Mutating a nanobody against a RelE/ParE family toxin

A tyrosine stands out among the valines of a β-sheet on the target, a type II toxin-antitoxin system RelE/ParE family toxin from Myxococcota. Beside that sheet, helices add hydrophobic side chains and glutamates to the site. All structures and binding outcomes here are computational predictions, and none has been measured experimentally.

Target sequence: MTTVVVVADAEEQLTEIVHWWFEHRREAPMLVLEEFERCVTLLEHTPDVGTSFRRARIPGVRRVLLGRTKHFVYYVHDAAHDVVYVIAVWGAPLGGDPLLRTPR

Starting nanobody: QVQLQESGGGLVQPGGSLRLSCAASGSTFNIAIMGWYRQAPGKQREQVATIYRFGFAKYADSVKGRFTISRDNAKNTVYLQMNSLKPEDTAVYYCNAVRLIGPLTPEHSWGQGTQVTVSS

The two are predicted to dock like this:
Amino acid sequence: MTTVVVVADAEEQLTEIVHWWFEHRREAPMLVLEEFERCVTLLEHTPDVGTSFRRARIPGVRRVLLGRTKHFVYYVHDAAHDVVYVIAVWGAPLGGDPLLRTPR
Amino acid sequence: QVQLQESGGGLVQPGGSLRLSCAASGSTFNIAIMGWYRQAPGKQREQVATIYRFGFAKYADSVKGRFTISRDNAKNTVYLQMNSLKPEDTAVYYCNAVRLIGPLTPEHSWGQGTQVTVSS
Repeated sequence: MTTVVVVADAEEQLTEIVHWWFEHRREAPMLVLEEFERCVTLLEHTPDVGTSFRRARIPGVRRVLLGRTKHFVYYVHDAAHDVVYVIAVWGAPLGGDPLLRTPR
Repeated sequence: QVQLQESGGGLVQPGGSLRLSCAASGSTFNIAIMGWYRQAPGKQREQVATIYRFGFAKYADSVKGRFTISRDNAKNTVYLQMNSLKPEDTAVYYCNAVRLIGPLTPEHSWGQGTQVTVSS
């Protein structure tokens, strides 16, 4: 089972999104966090399931759509260490790409 | 390097409760994940609960609703509150931490384990 870690930049993005949903989507305040939990479980078992995202500055980036909240989870699978790094969480409706740089 | 010290294991009757603690020391900067795994005799080690630095927690299906993981980032300590214990929860419980020591560079650390026994 693959370890899924969330890097500092992605933690900040996810925290802001969760906070926003909790405050502004009172009908389903936990939805984005629930979708993220299912995504983590999916990546733990099937780390290569995401769609390749070739416009990233680092190689090997994939993404998974959170279908209900319309956010992508961007990640890199390090097969050698059996780790997935979540490097960004970004809103699909915005149409833009996040800045995907080497995570700190 | 991160050193992990577990405490709180023991013998308890079915339906009872225990609280496990695990304190991290040494190079504790940037511990992204802390968690608990368990291994019963003759079985594979399995994930019980993990918690991320930002508070997100995951649980094995077998412990959902009975176990609660929590984390004190200031103390670099993770806790596992185990309620409604069953004989099938009998195992050695291991603390785990994943630290990021550079760009995409993980460091995995494990405790020595603490025995939990649920028996009449």

Residues are numbered sequentially along each chain, without an antibody numbering scheme. Every mutation was made in the nanobody, and each variant was compared with the parent sequence, the best design up to that point.

Variant 1. F54L/L100E changed two loops. In CDR2, F54 had packed against target V6, E11 and L14, while L100 in CDR3 lay on target V5 and V7. The variant ranked far lower and could not be placed reliably on the toxin. Either the lost ring or the added charge could have been responsible.

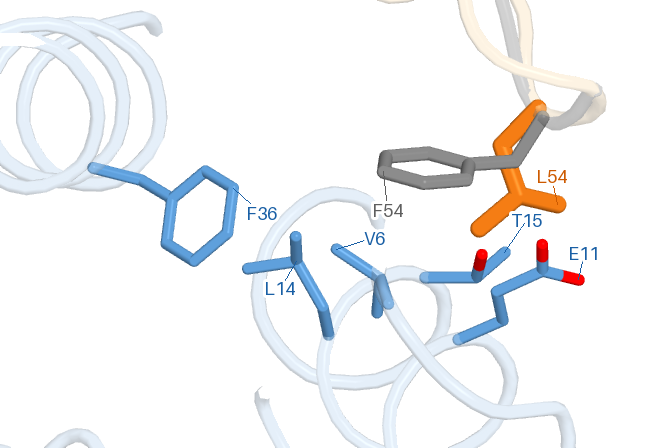
F54L overlaid on the parent's pose near target V6, E11 and L14, with the old side chain gray, the new one orange and target residues blue. Dashes in these pictures mark polar contacts in a single prediction; a bond that most other predictions lack is treated as absent in the text.

Variant 2. F54L/T105A paired the same leucine with a mutation at CDR3 residue T105, which only grazed target Y85. Predicted binding was much weaker, again with no dependable pose. Suspicion fell on the shared F54L, though T105A could not be excluded.

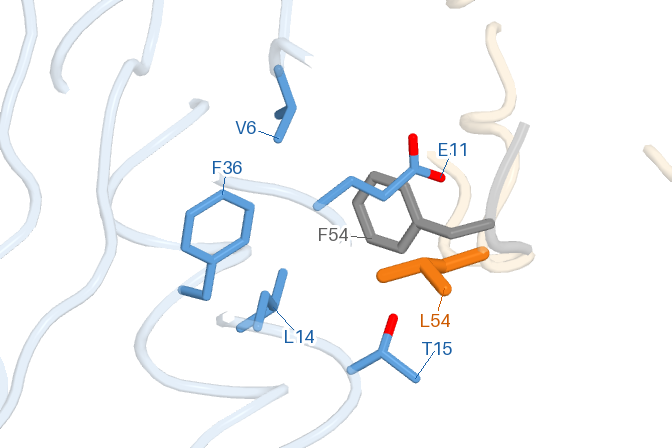
F54L beside target V6, E11, L14 and F36.

Variant 3. F54L alone replaced the ring that rested on target V6, E11 and L14. It ranked far lower, and its placement was uncertain. This mutation was therefore enough to do the damage. Leucine is hydrophobic too, but probably lacked the breadth to span the space between strand and helix.

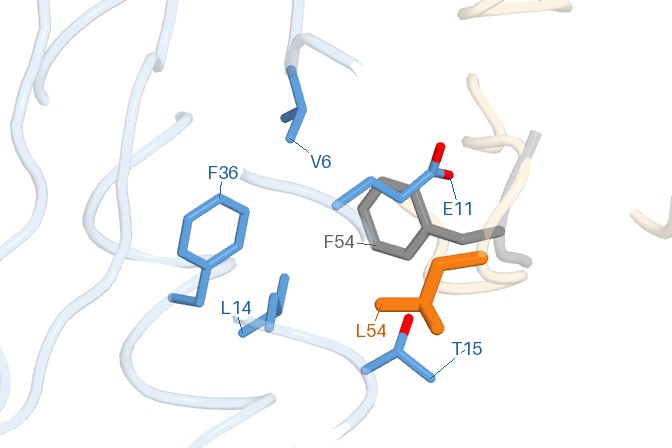
The single mutation F54L near target V6, E11 and L14.

Variant 4. Y52V/L104V shortened two side chains. Y52 in CDR2 had touched target V4 and V6 and hydrogen-bonded to the V4 backbone. L104 in CDR3 had packed on target Y85 and P103, with its own backbone hydrogen-bonded to Y85. The pair was predicted to bind far worse, and no convincing complex emerged. Both valines may have been too short, but their effects could not be separated.

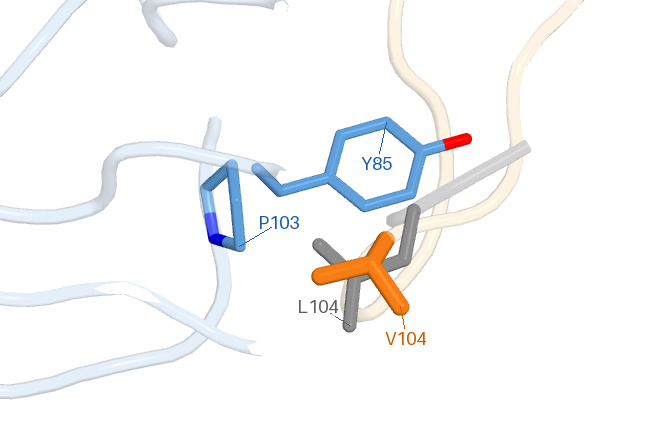
L104V with target Y85 and P103.

Variant 5. L100E alone put a charge where leucine had covered target V5 and V7. It ranked lower. E100 kept V5 but lost V7, while the backbone of nanobody T105 gained a hydrogen bond to target Y85. In this setting, the carboxylate apparently gave up hydrophobic contact without finding a polar partner.

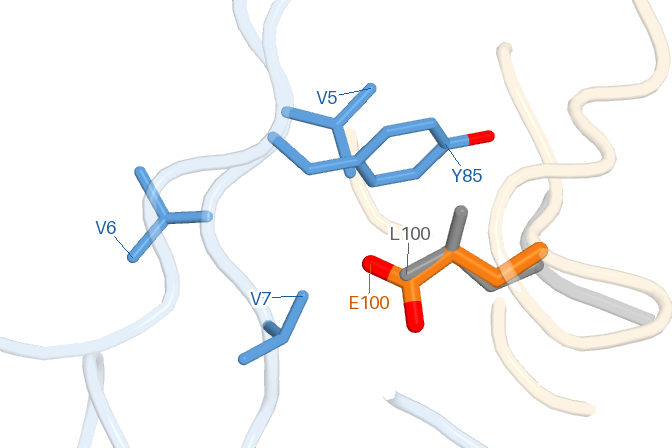
L100E near target V5, V6 and V7.

Variant 6. Y52T removed the tyrosine that contacted target V4 and V6. Predicted binding became far weaker, with no trustworthy pose. Threonine also has a hydroxyl, but it probably could not match the ring's packing or reach the V4 backbone.

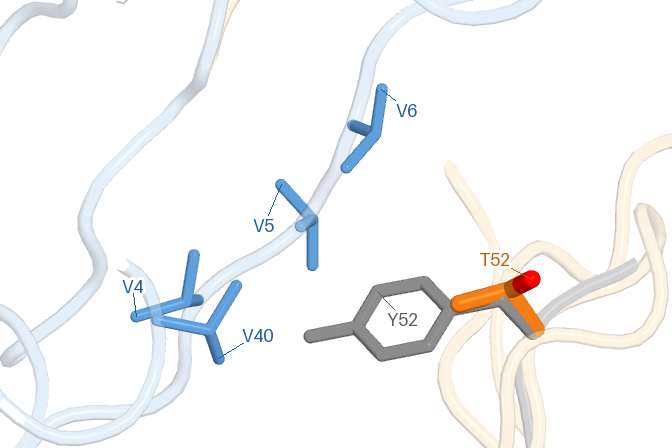
Y52T overlaid on the parent's pose beside target V4, V6 and V40.

Variant 7. F56Y added a hydroxyl to a CDR2 ring lying against target L33, F36, E37 and V40. The variant ranked far lower, and the model settled on no reliable arrangement. The hydroxyl may have been crowded or left without a partner on this largely hydrophobic helix face.

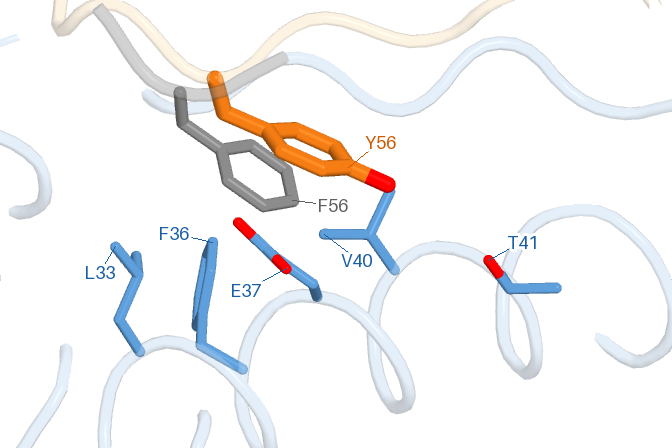
F56Y against target L33, F36, E37 and V40.

Variant 8. P106V replaced a CDR3 proline that leaned on target Y85. It was predicted to bind better and became the parent sequence. V106 kept that contact, the nanobody's T105 gained a backbone hydrogen bond to Y85, and its L100 lost target V7. Removing proline may have let the loop settle more comfortably. The hydrogen bond alone was an incomplete explanation, since variant 5 also had it.

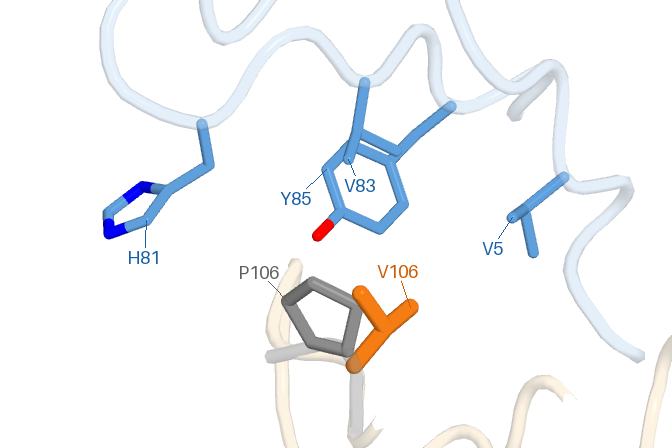
P106V near target V5, V83 and Y85.

Variant 9. L104I moved the branch point of the side chain that touched target Y85 and P103. This variant ranked lower. I104 retained both the packing and the backbone hydrogen bond with Y85 but lost target P103, suggesting that shape mattered even at equal size.

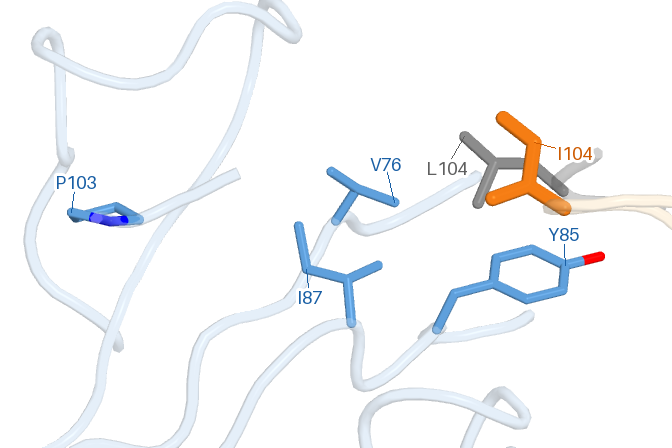
L104I among target Y85, I87 and P103.

Variant 10. R53P replaced the CDR2 arginine that packed against target E11 and formed a salt bridge with it. Predicted binding was much weaker, and the pose was unresolved. Proline removed the positive charge and may also have distorted the loop carrying the neighboring aromatic residues.

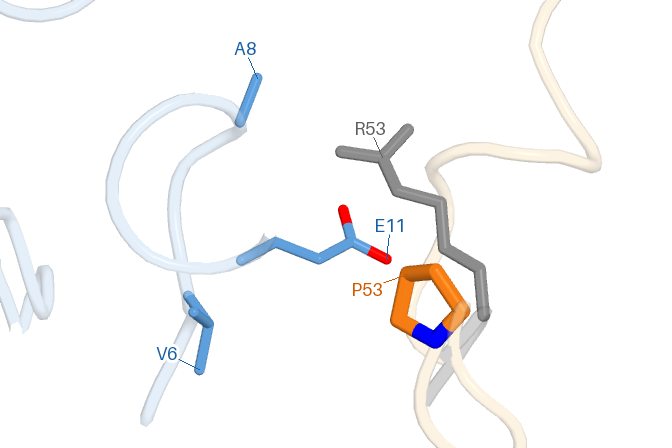
R53P overlaid on the parent's pose near target V6, A8 and E11.

Variant 11. F54W/L100E enlarged the ring on target V6, E11 and L14 and replaced the leucine that now touched target V5 and Y85. It ranked far higher, and both mutations entered the parent sequence. W54 packed on target V6, E11 and F36 and hydrogen-bonded to E37, as an indole NH can and a phenyl ring cannot. E100 touched target V7 and hydrogen-bonded to the backbone of A8. Elsewhere, nanobody Y52 shifted from target V6 to V40 and nanobody V106 reached target V5, while the nanobody's I33 and Q47 lost their contacts. Tryptophan may have reseated the interface in a way that suited the previously unfavorable glutamate, but F54W was never tried alone.

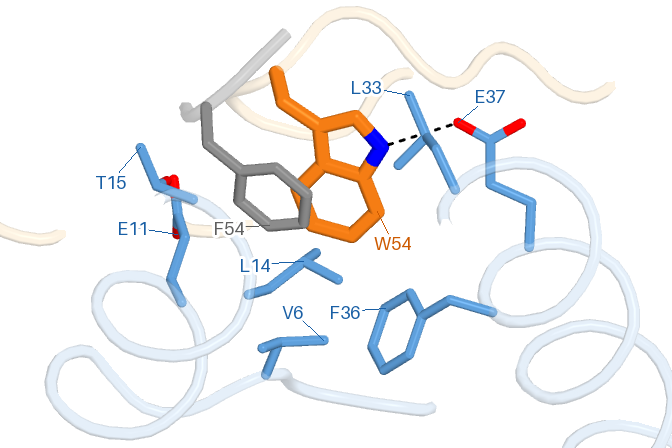
F54W among target V6, E11, F36 and E37.

Variant 12. W54V shrank the residue that contacted target V6, E11, F36 and E37. The variant was predicted to bind far worse. V54 met only E11, through packing and a backbone hydrogen bond, and nanobody E100 lost its bond to target A8. New contacts from nearby CDR2 residues evidently did not compensate. Like the leucine result, this pointed to a need for a large ring.

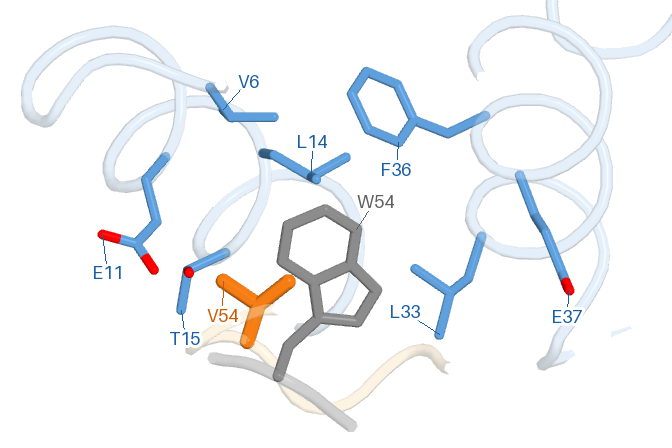
W54V near target V6, E11, F36 and E37.

Variant 13. Y52F/L104D removed the hydroxyl from the tyrosine on target V4 and V40 and put an acid in place of the leucine on target Y85 and P103. It ranked far lower, with no credible placement. A lost hydrogen bond to V4, a charge against hydrophobic rings, or both could have accounted for this.

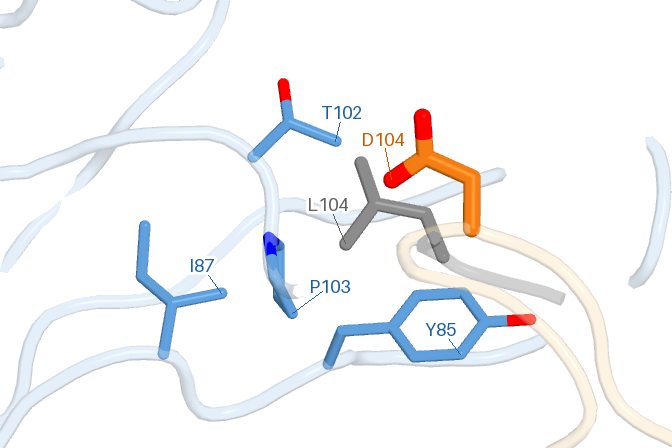
L104D overlaid on the parent's pose near target Y85, I87 and P103.

Variant 14. Y52V, now alone, replaced the ring that touched target V4 and V40 and hydrogen-bonded to the V4 backbone. Predicted binding was far weaker. V52 made no lasting target contact, and nanobody W54 lost its hydrogen bond to target E37, although nanobody R53 gained one to the target's V6 backbone. Tyrosine probably both filled space and helped position CDR2.

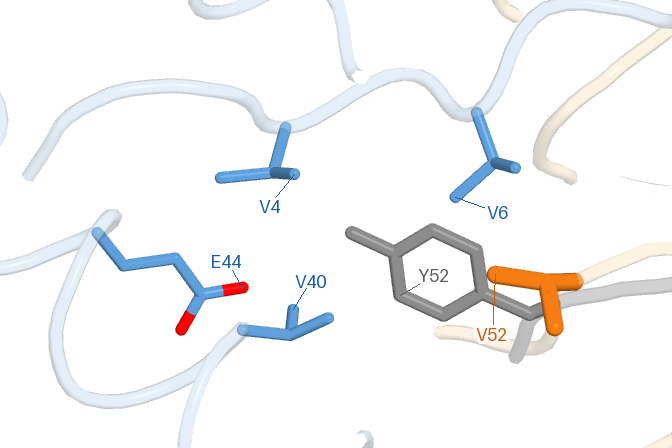
Y52V beside target V4, V6 and V40.

Variant 15. P103Y changed the CDR3 proline that rested on the target's T102 and P103. The ranking was essentially unchanged, and the parent sequence was kept. Y103 touched only target P103. Nanobody L104 traded that proline for target V76, and nanobody W54 gained target L14. These exchanges may have roughly balanced.

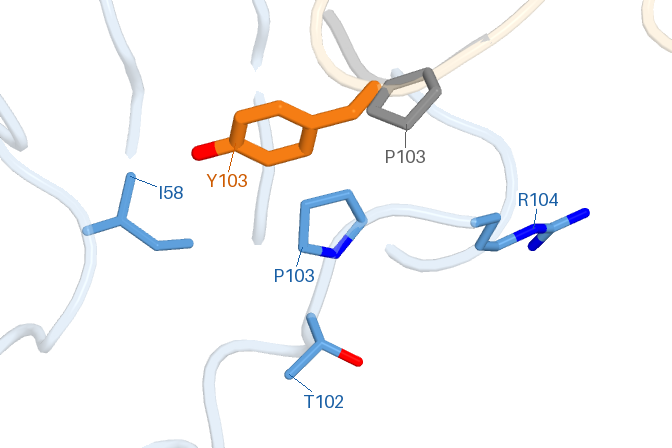
P103Y near target T102, P103 and R104.

Variant 16. E100K reversed the charge of the residue that touched target V7 and hydrogen-bonded to the A8 backbone. It was predicted to bind worse. K100 packed on target V5, hydrogen-bonded to the V6 backbone and formed a salt bridge with E11. However, nanobody R53 and W54 both lost contact with E11, so the lysine seemed to compete for a partner already in use.

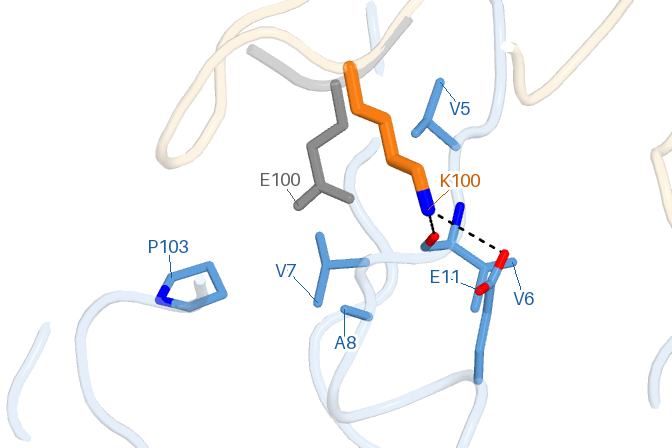
E100K near target V5, V6, A8 and E11.

The best design overall was variant 11, carrying F54W/L100E/P106V. It ranked far higher than the starting nanobody, and its interface was modeled with confidence.

Final nanobody: QVQLQESGGGLVQPGGSLRLSCAASGSTFNIAIMGWYRQAPGKQREQVATIYRWGFAKYADSVKGRFTISRDNAKNTVYLQMNSLKPEDTAVYYCNAVREIGPLTVEHSWGQGTQVTVSS

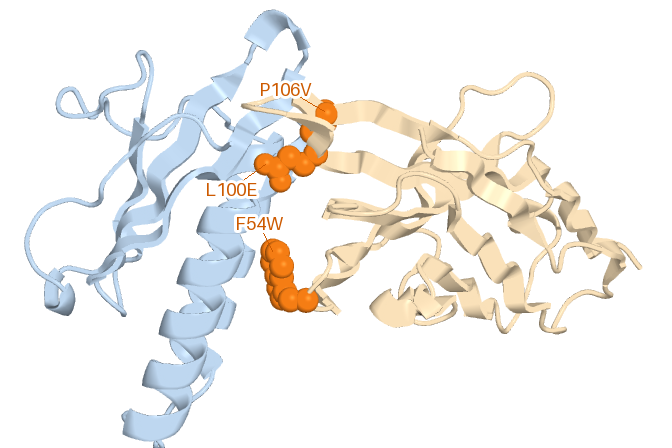
The final complex, with the target pale blue, the nanobody pale orange and the mutated side chains as orange spheres.

For this target, the predictions favored an aromatic CDR2: tyrosine at 52 against target V4 and V40, tryptophan at 54 reaching V6, E11, F36 and E37, and phenylalanine at 56 on E37 and V40. Around these rings, nanobody R53 paired with target E11, and nanobody K58, never varied, paired with target E44. In CDR3, the predictions favored leucine at 104 and valine at 106 around target Y85, while position 103 tolerated proline or tyrosine. Glutamate at 100 beat lysine, but appeared in an improved design only alongside W54 and V106. The changes to avoid, by these predictions, were small or aliphatic side chains at 52 and 54, proline at 53, a hydroxyl on the ring at 56, isoleucine at 104, and a second positive charge competing for target E11.